The target is a DUF6884 domain-containing protein.

Target sequence: MAKIVLLSCTKAKLDKPAPAQDLYSPSPMFQKTKAYGESLKPDKMYILSAKHHLVPLDKELEPYDMTLKDFNKPQKEQWAETVVSQMNDRGVKPESDTFVLLAGSEYIKPLRDHIPEENIINPMNGKRMGERLSWLNSQIKQLKEAFIKLKKRIYEILK

Starting binder sequence: QDEEEAIEIIKEMKKYLKVFGGDKELVKELEEVIEIIEEKTDDEKMLKKLKSLKKKLKKIMKQ

A model of the two together, with the target as the first chain:
């Protein structure tokens, strides 16, 4: 029913409190993933945080040093259950909404048991970090080219 | 008619600003197009829409 985009937090963070979208801005991967995610025109967009779970982009957060990579299996499952609880609190529905997962595999894996496969879109599935950056750059380049083509079309209309 | 089509294209381009709000080159290109349309139309409703769009773009440029 709704289109939901999920970004992941990154290890690189600002060293001061900031809205979540700015806290992770030192990461080029985060910036490019966010730009691509916004291009999909989702109904809702969130950041998956190891510490704070399901985070709105404008939520003020303090920097933290925590990664899901260091969690054991029970901790990852508890993390996922908390994310789903927060989804429910916000009217996000795993059984009916479409999820575009732009997060790293460590964040996606614990969530897969909670979201039907038919509701998941993972466009970078199986790509390594360098391949993810290259793919994102290509998507962003295509968006910029589309923008320039629209400008040229206006110019021709008004000529 | 042609100006109306151009306004719809500008609205589509505005959606990209959410993605590219930090790219001042693209914002300047959109401002340039709006000014061209302003020169070609006498329609007061259209000029009012264009003026509102320019204000929004100038706010983006300040960031």

Every structure and every change in binding described here is predicted, not measured.

The first design makes the swap E3A in the binder, and predicted affinity for the target is maintained. E3, on the first helix, has no consistent partner on the target, so losing its charge plausibly costs little. The variant cannot be placed with confidence, which leaves the alanine's contacts unknown. The starting binder remains the incumbent.

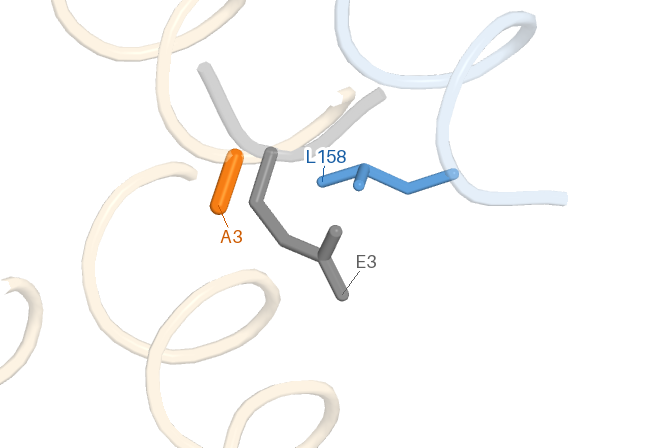
E3A, laid onto the starting pose, is shown with target L158, with the old side chain in gray, the new one in orange and the target in blue. Here and below, any dashes link polar atoms that lie close in one sampled model; the text follows the consensus of the predictions, so the two can differ.

Carrying K40M, the binder is predicted to be weaker than the incumbent. K40, on the second helix, rests against target L158 and hydrogen-bonds to its backbone. Methionine offers a similar reach but no side-chain hydrogen-bond donor. Losing that bond may explain the decline, though there is no reliable pose to check. The lysine stays.

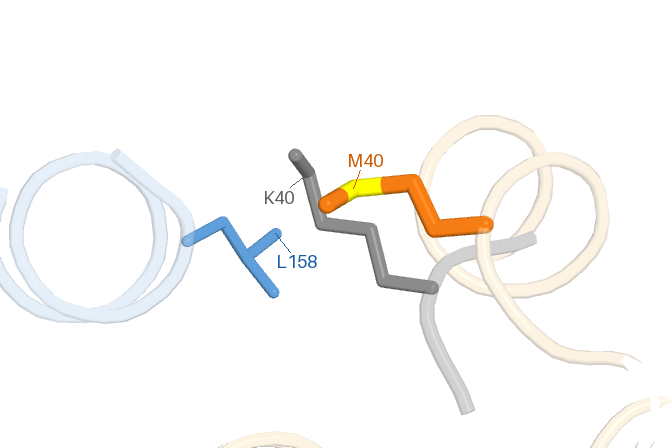
K40M is shown with target L158.

Next comes A6I, and the result is a tighter binder in the prediction. The alanine on the first helix only grazes target I154, whereas isoleucine reaches target I157 and L158. The larger nonpolar side chain seems to fill spare room beside this hydrophobic patch, outweighing a lost packing contact between binder E29 and target K151. This design becomes the incumbent.

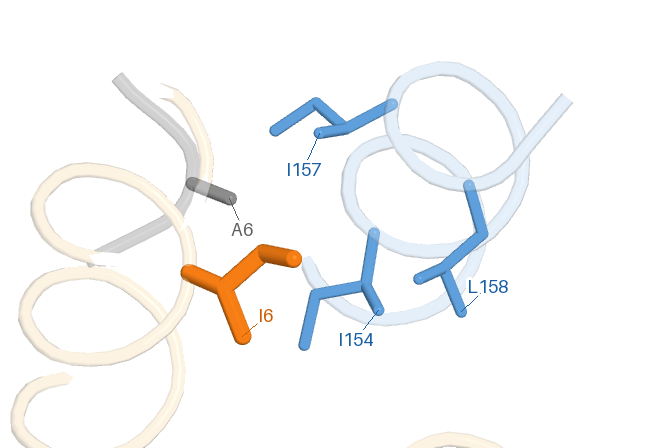
A6I is shown with target I154, I157 and L158.

Introduce D23E/L26S and you get essentially no shift in predicted binding. In the binder's loop, glutamate preserves the aspartate's salt bridge to target K144. On the second helix, serine still touches target F147 but gives up the leucine's packing against K144. Binder F20 meanwhile trades target I140 for F147, and binder I6 loses target L158. Neither swap is kept.

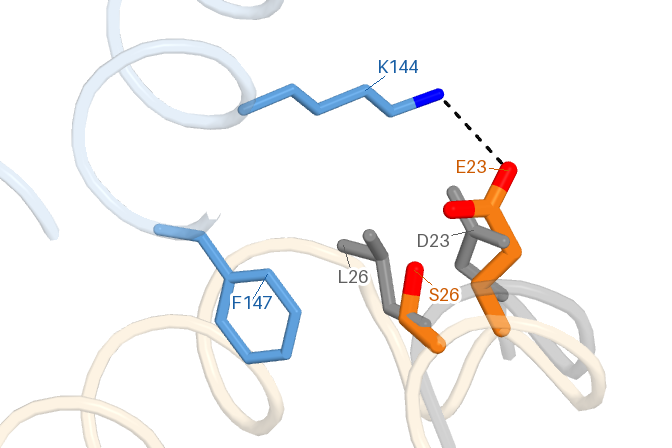
L26S and D23E are shown with target K144 and F147.

With L26M, predicted affinity holds level. Methionine lies against target K144 and F147, just as leucine does, so a flexible side chain of similar size appears to do the same job. The incumbent stands.

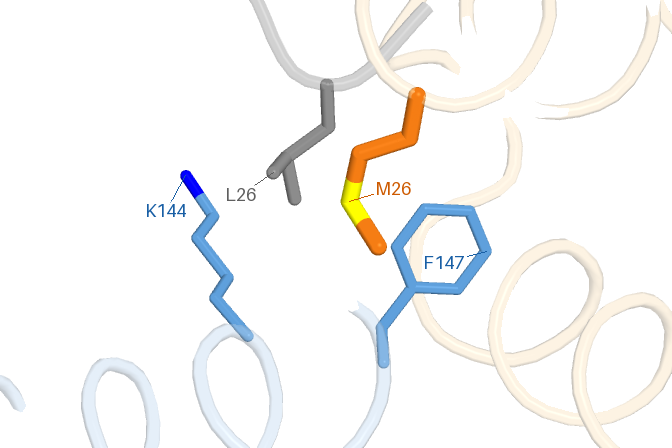
L26M is shown with target K144 and F147.

The design carrying M13L/V19I/I37M is probably a weaker binder, according to the prediction. In the incumbent, M13 sits against target F147, L150 and K151, V19 touches target A35, and I37 touches target I154. All three swaps keep nonpolar character but alter shape, and a branched leucine might fit poorly where methionine bends among three neighbors. With no dependable pose and three changes at once, that is only a guess. The set is dropped.

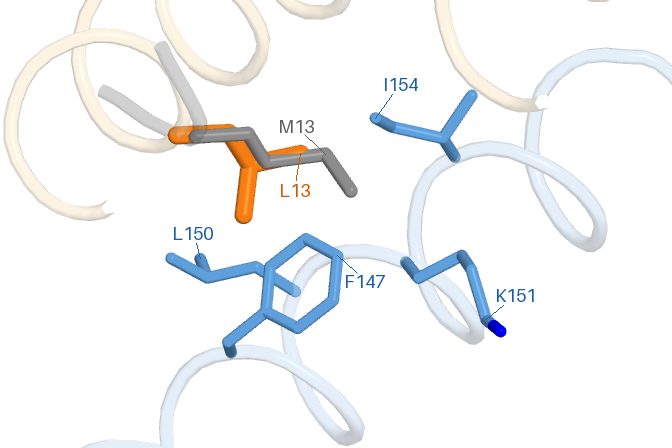
M13L is shown with target F147, L150, K151 and I154.

The next swap is D23S, which is predicted to bind about as tightly as the incumbent. Serine gives up the salt bridge to target K144 and finds no lasting contact in its place. That bridge apparently contributes little, as is common for charge pairs exposed to water. D23 stays.

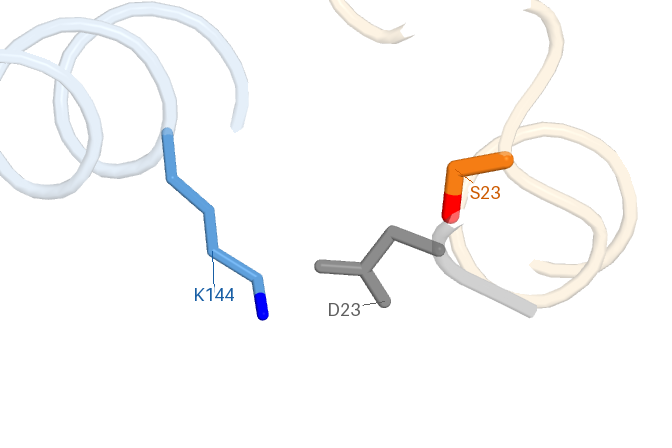
D23S is shown with target K144.

Make the swap I9T and computed binding hardly moves. Isoleucine on the first helix contacts target L150, R153 and I154, and threonine keeps the two hydrophobic partners while losing R153. Threonine shares isoleucine's branch next to the backbone, which may preserve enough of the fit. The incumbent is unchanged.

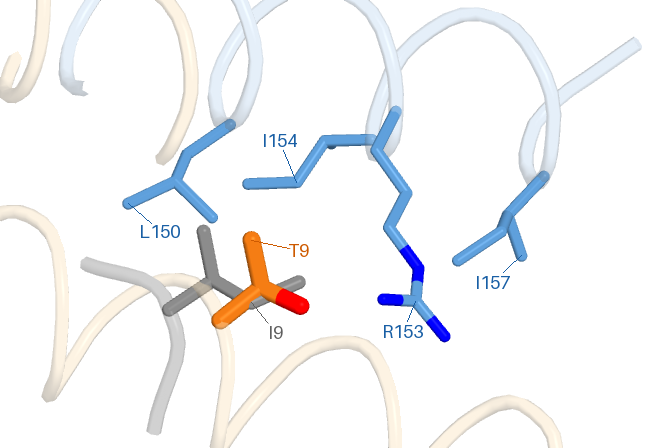
I9T is shown with target L150, R153, I154 and I157.

For L30I, predicted affinity is maintained. Leucine on the second helix only brushes target F147, while isoleucine settles against it. Binder E5 and M13 gain packing with target R153 and I154 respectively, and binder Y16 gains a hydrogen bond to the backbone of target L143, but binder V33 loses target Y155. These added contacts bring no clear benefit, and the swap is set aside.

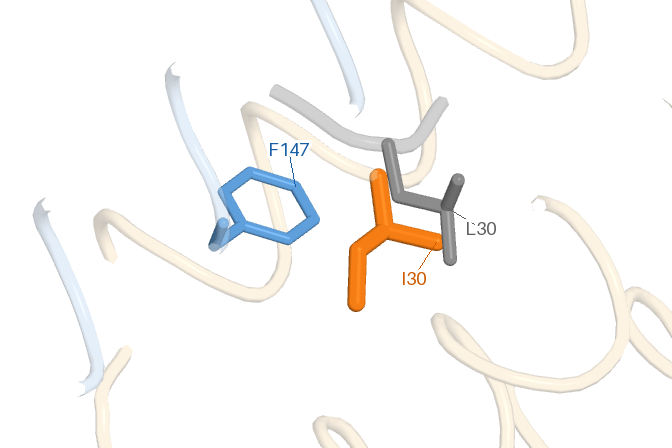
L30I is shown with target F147.

Carrying E12D/D23Y/E29V, the binder is predicted to be far weaker. In the incumbent, E12, D23 and E29 form salt bridges with target K41, K144 and K151 respectively, and E12 also leans on target L150. The swaps shorten one acid and remove the other two, and no trustworthy pose emerges. Since D23S is tolerated, losing the K144 bridge alone is an unlikely explanation, though the bulk of tyrosine could matter. None of the three is kept.

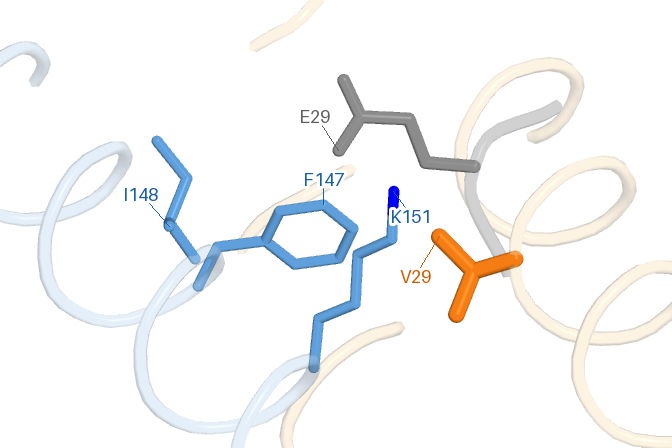
E29V is shown with target F147, I148 and K151.

Now take D2E/E12P/D23H, for which predicted binding is much looser than the incumbent's. Beforehand, binder D2 touches target I157, E12 contacts target K41 and L150, and D23 pairs with target K144. The variant's placement is uncertain. Proline is a natural suspect, because it removes the acid and breaks backbone hydrogen bonding in the middle of the first helix, but it is not tested alone. The incumbent holds.

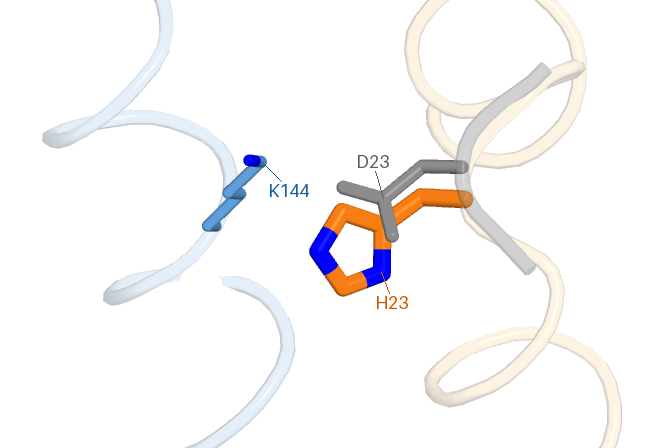
D23H is shown with target K144.

Introduce V19I/G22Y and predicted binding improves. Valine touches only target A35, while isoleucine extends to E38 and S39 on the same target helix. The tyrosine in the loop, like the glycine before it, has no regular target contact here, and binder E29 picks up target F147. The wider reach of I19 is a plausible cause, but V19I also belongs to an earlier weaker design, and neither swap is isolated. Both pass into the new incumbent.

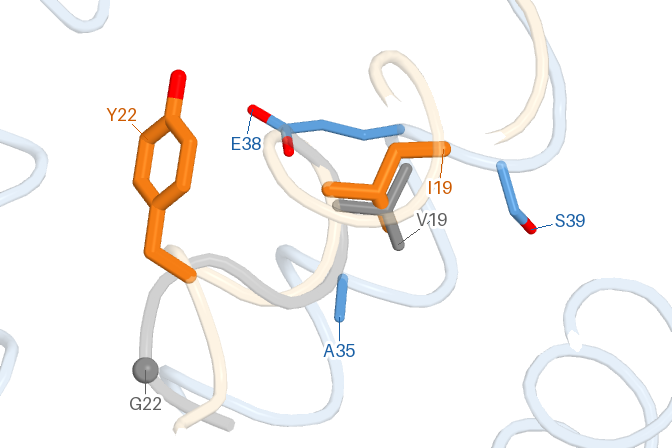
V19I and G22Y are shown with target A35, E38 and S39.

With L30F, affinity is expected to stay about where it is. Phenylalanine makes fuller contact with target F147 than leucine does, but binder L17 and E29 both lose touch with that ring. The added bulk may simply exchange one contact for others. The swap is not kept.

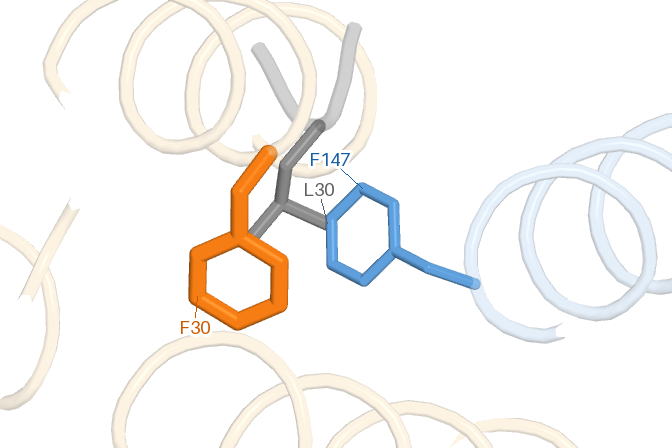
L30F is shown with target F147.

The design carrying Y16F/G21S/L30I is predicted to be a far stronger binder. Without the tyrosine's hydroxyl, F16 keeps target A146, F147 and L150 and loses L143. I30 again closes on F147, while loop position 21 has no stable target contact before or after. Binder E5, K15 and K18 gain packing with target R153, K41 and E38 respectively, and binder L17 loses F147.

A plain aromatic ring may suit this nonpolar surface, and serine may restrain the loop. L30I alone makes no clear difference on an earlier incumbent, and the other two are never separated, so the credit belongs to the combination. All three are carried forward.

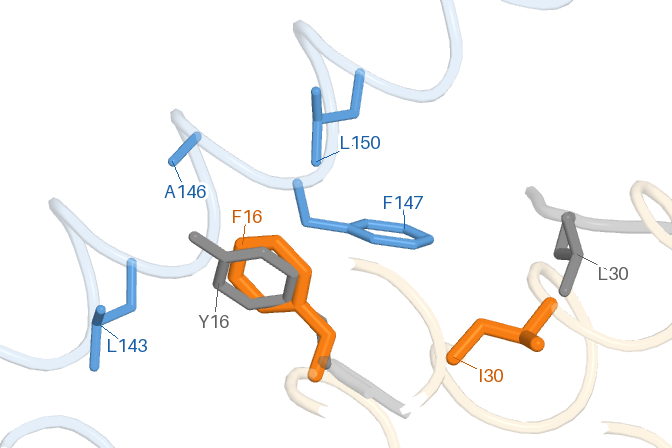
Y16F and L30I are shown with target L143, A146, F147 and L150.

Next is L26I, which gives a tighter binder in the prediction. Isoleucine meets the same target residues as leucine, K144 and F147, and binder E5 loses its packing against target R153. The contacts do not explain the gain, although a subtler match of shape is possible. This design takes over as incumbent.

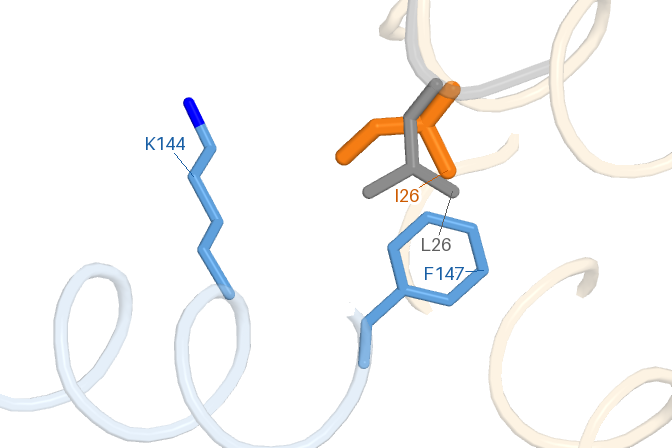
L26I is shown with target K144 and F147.

Introduce F16V/Y22V/V33A and you get a steep decline in predicted binding. V16 retains target F147 but no longer reaches A146 or L150. Binder V33 sits against target K151, I154 and Y155, whereas alanine only skims the first two. At position 22, tyrosine by now touches target Q31, and valine does too. Binder M13 also loses target L150 and K151, and binder K15 loses its packing on target K41. Despite a few new contacts early in the first helix, shrinking these side chains probably leaves the hydrophobic center underfilled. No single swap can be blamed, and all are discarded.

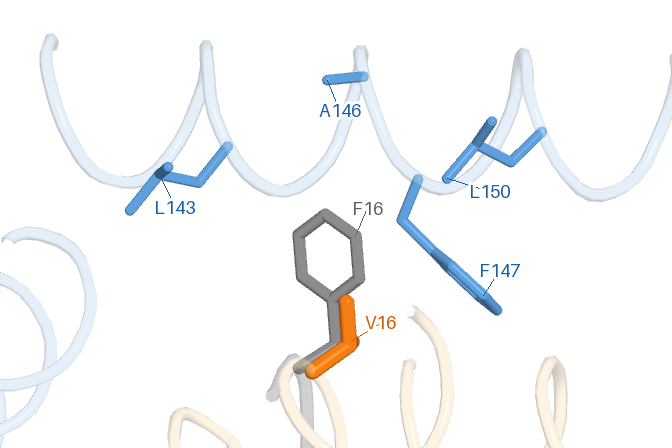
F16V is shown with target L143, A146, F147 and L150.

The best design overall carries A6I/Y16F/V19I/G21S/G22Y/L26I/L30I. It has a confidently modelled interface and is predicted to bind far better than the starting binder.

Final binder sequence: QDEEEIIEIIKEMKKFLKIFSYDKEIVKEIEEVIEIIEEKTDDEKMLKKLKSLKKKLKKIMKQ

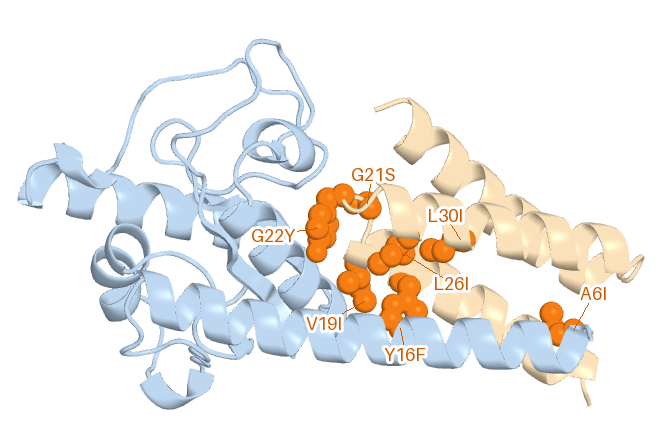
The whole final complex is shown with the target in pale blue, the binder in pale orange and the side chains that differ from the start as orange spheres.

For this target, the predictions favor closely fitted nonpolar side chains along the helical face running from target L143 to L158. Binder M13, F16, I26 and I30 surround target F147, while I6, I9, V33 and I37 cover target I154. Binder F20 lies on target L143 and K144, and I19 reaches a second patch at target A35, E38 and S39. Isoleucine at positions 6 and 26 has the clearest support, since each improves predicted binding as a single swap. The phenylalanine at 16 and the isoleucines at 19 and 30 help only as parts of combinations, as far as these designs show.

At the polar edges, the predictions favor keeping binder K40 for its hydrogen bond to the target backbone and, less certainly, the glutamates at 12 and 29. The acid at 23 appears dispensable, and position 9 tolerates threonine. The changes to avoid are methionine at 40 and, on evidence from combined swaps only, small side chains at 16 and 33, proline within the first helix, and disturbing several salt bridges at once.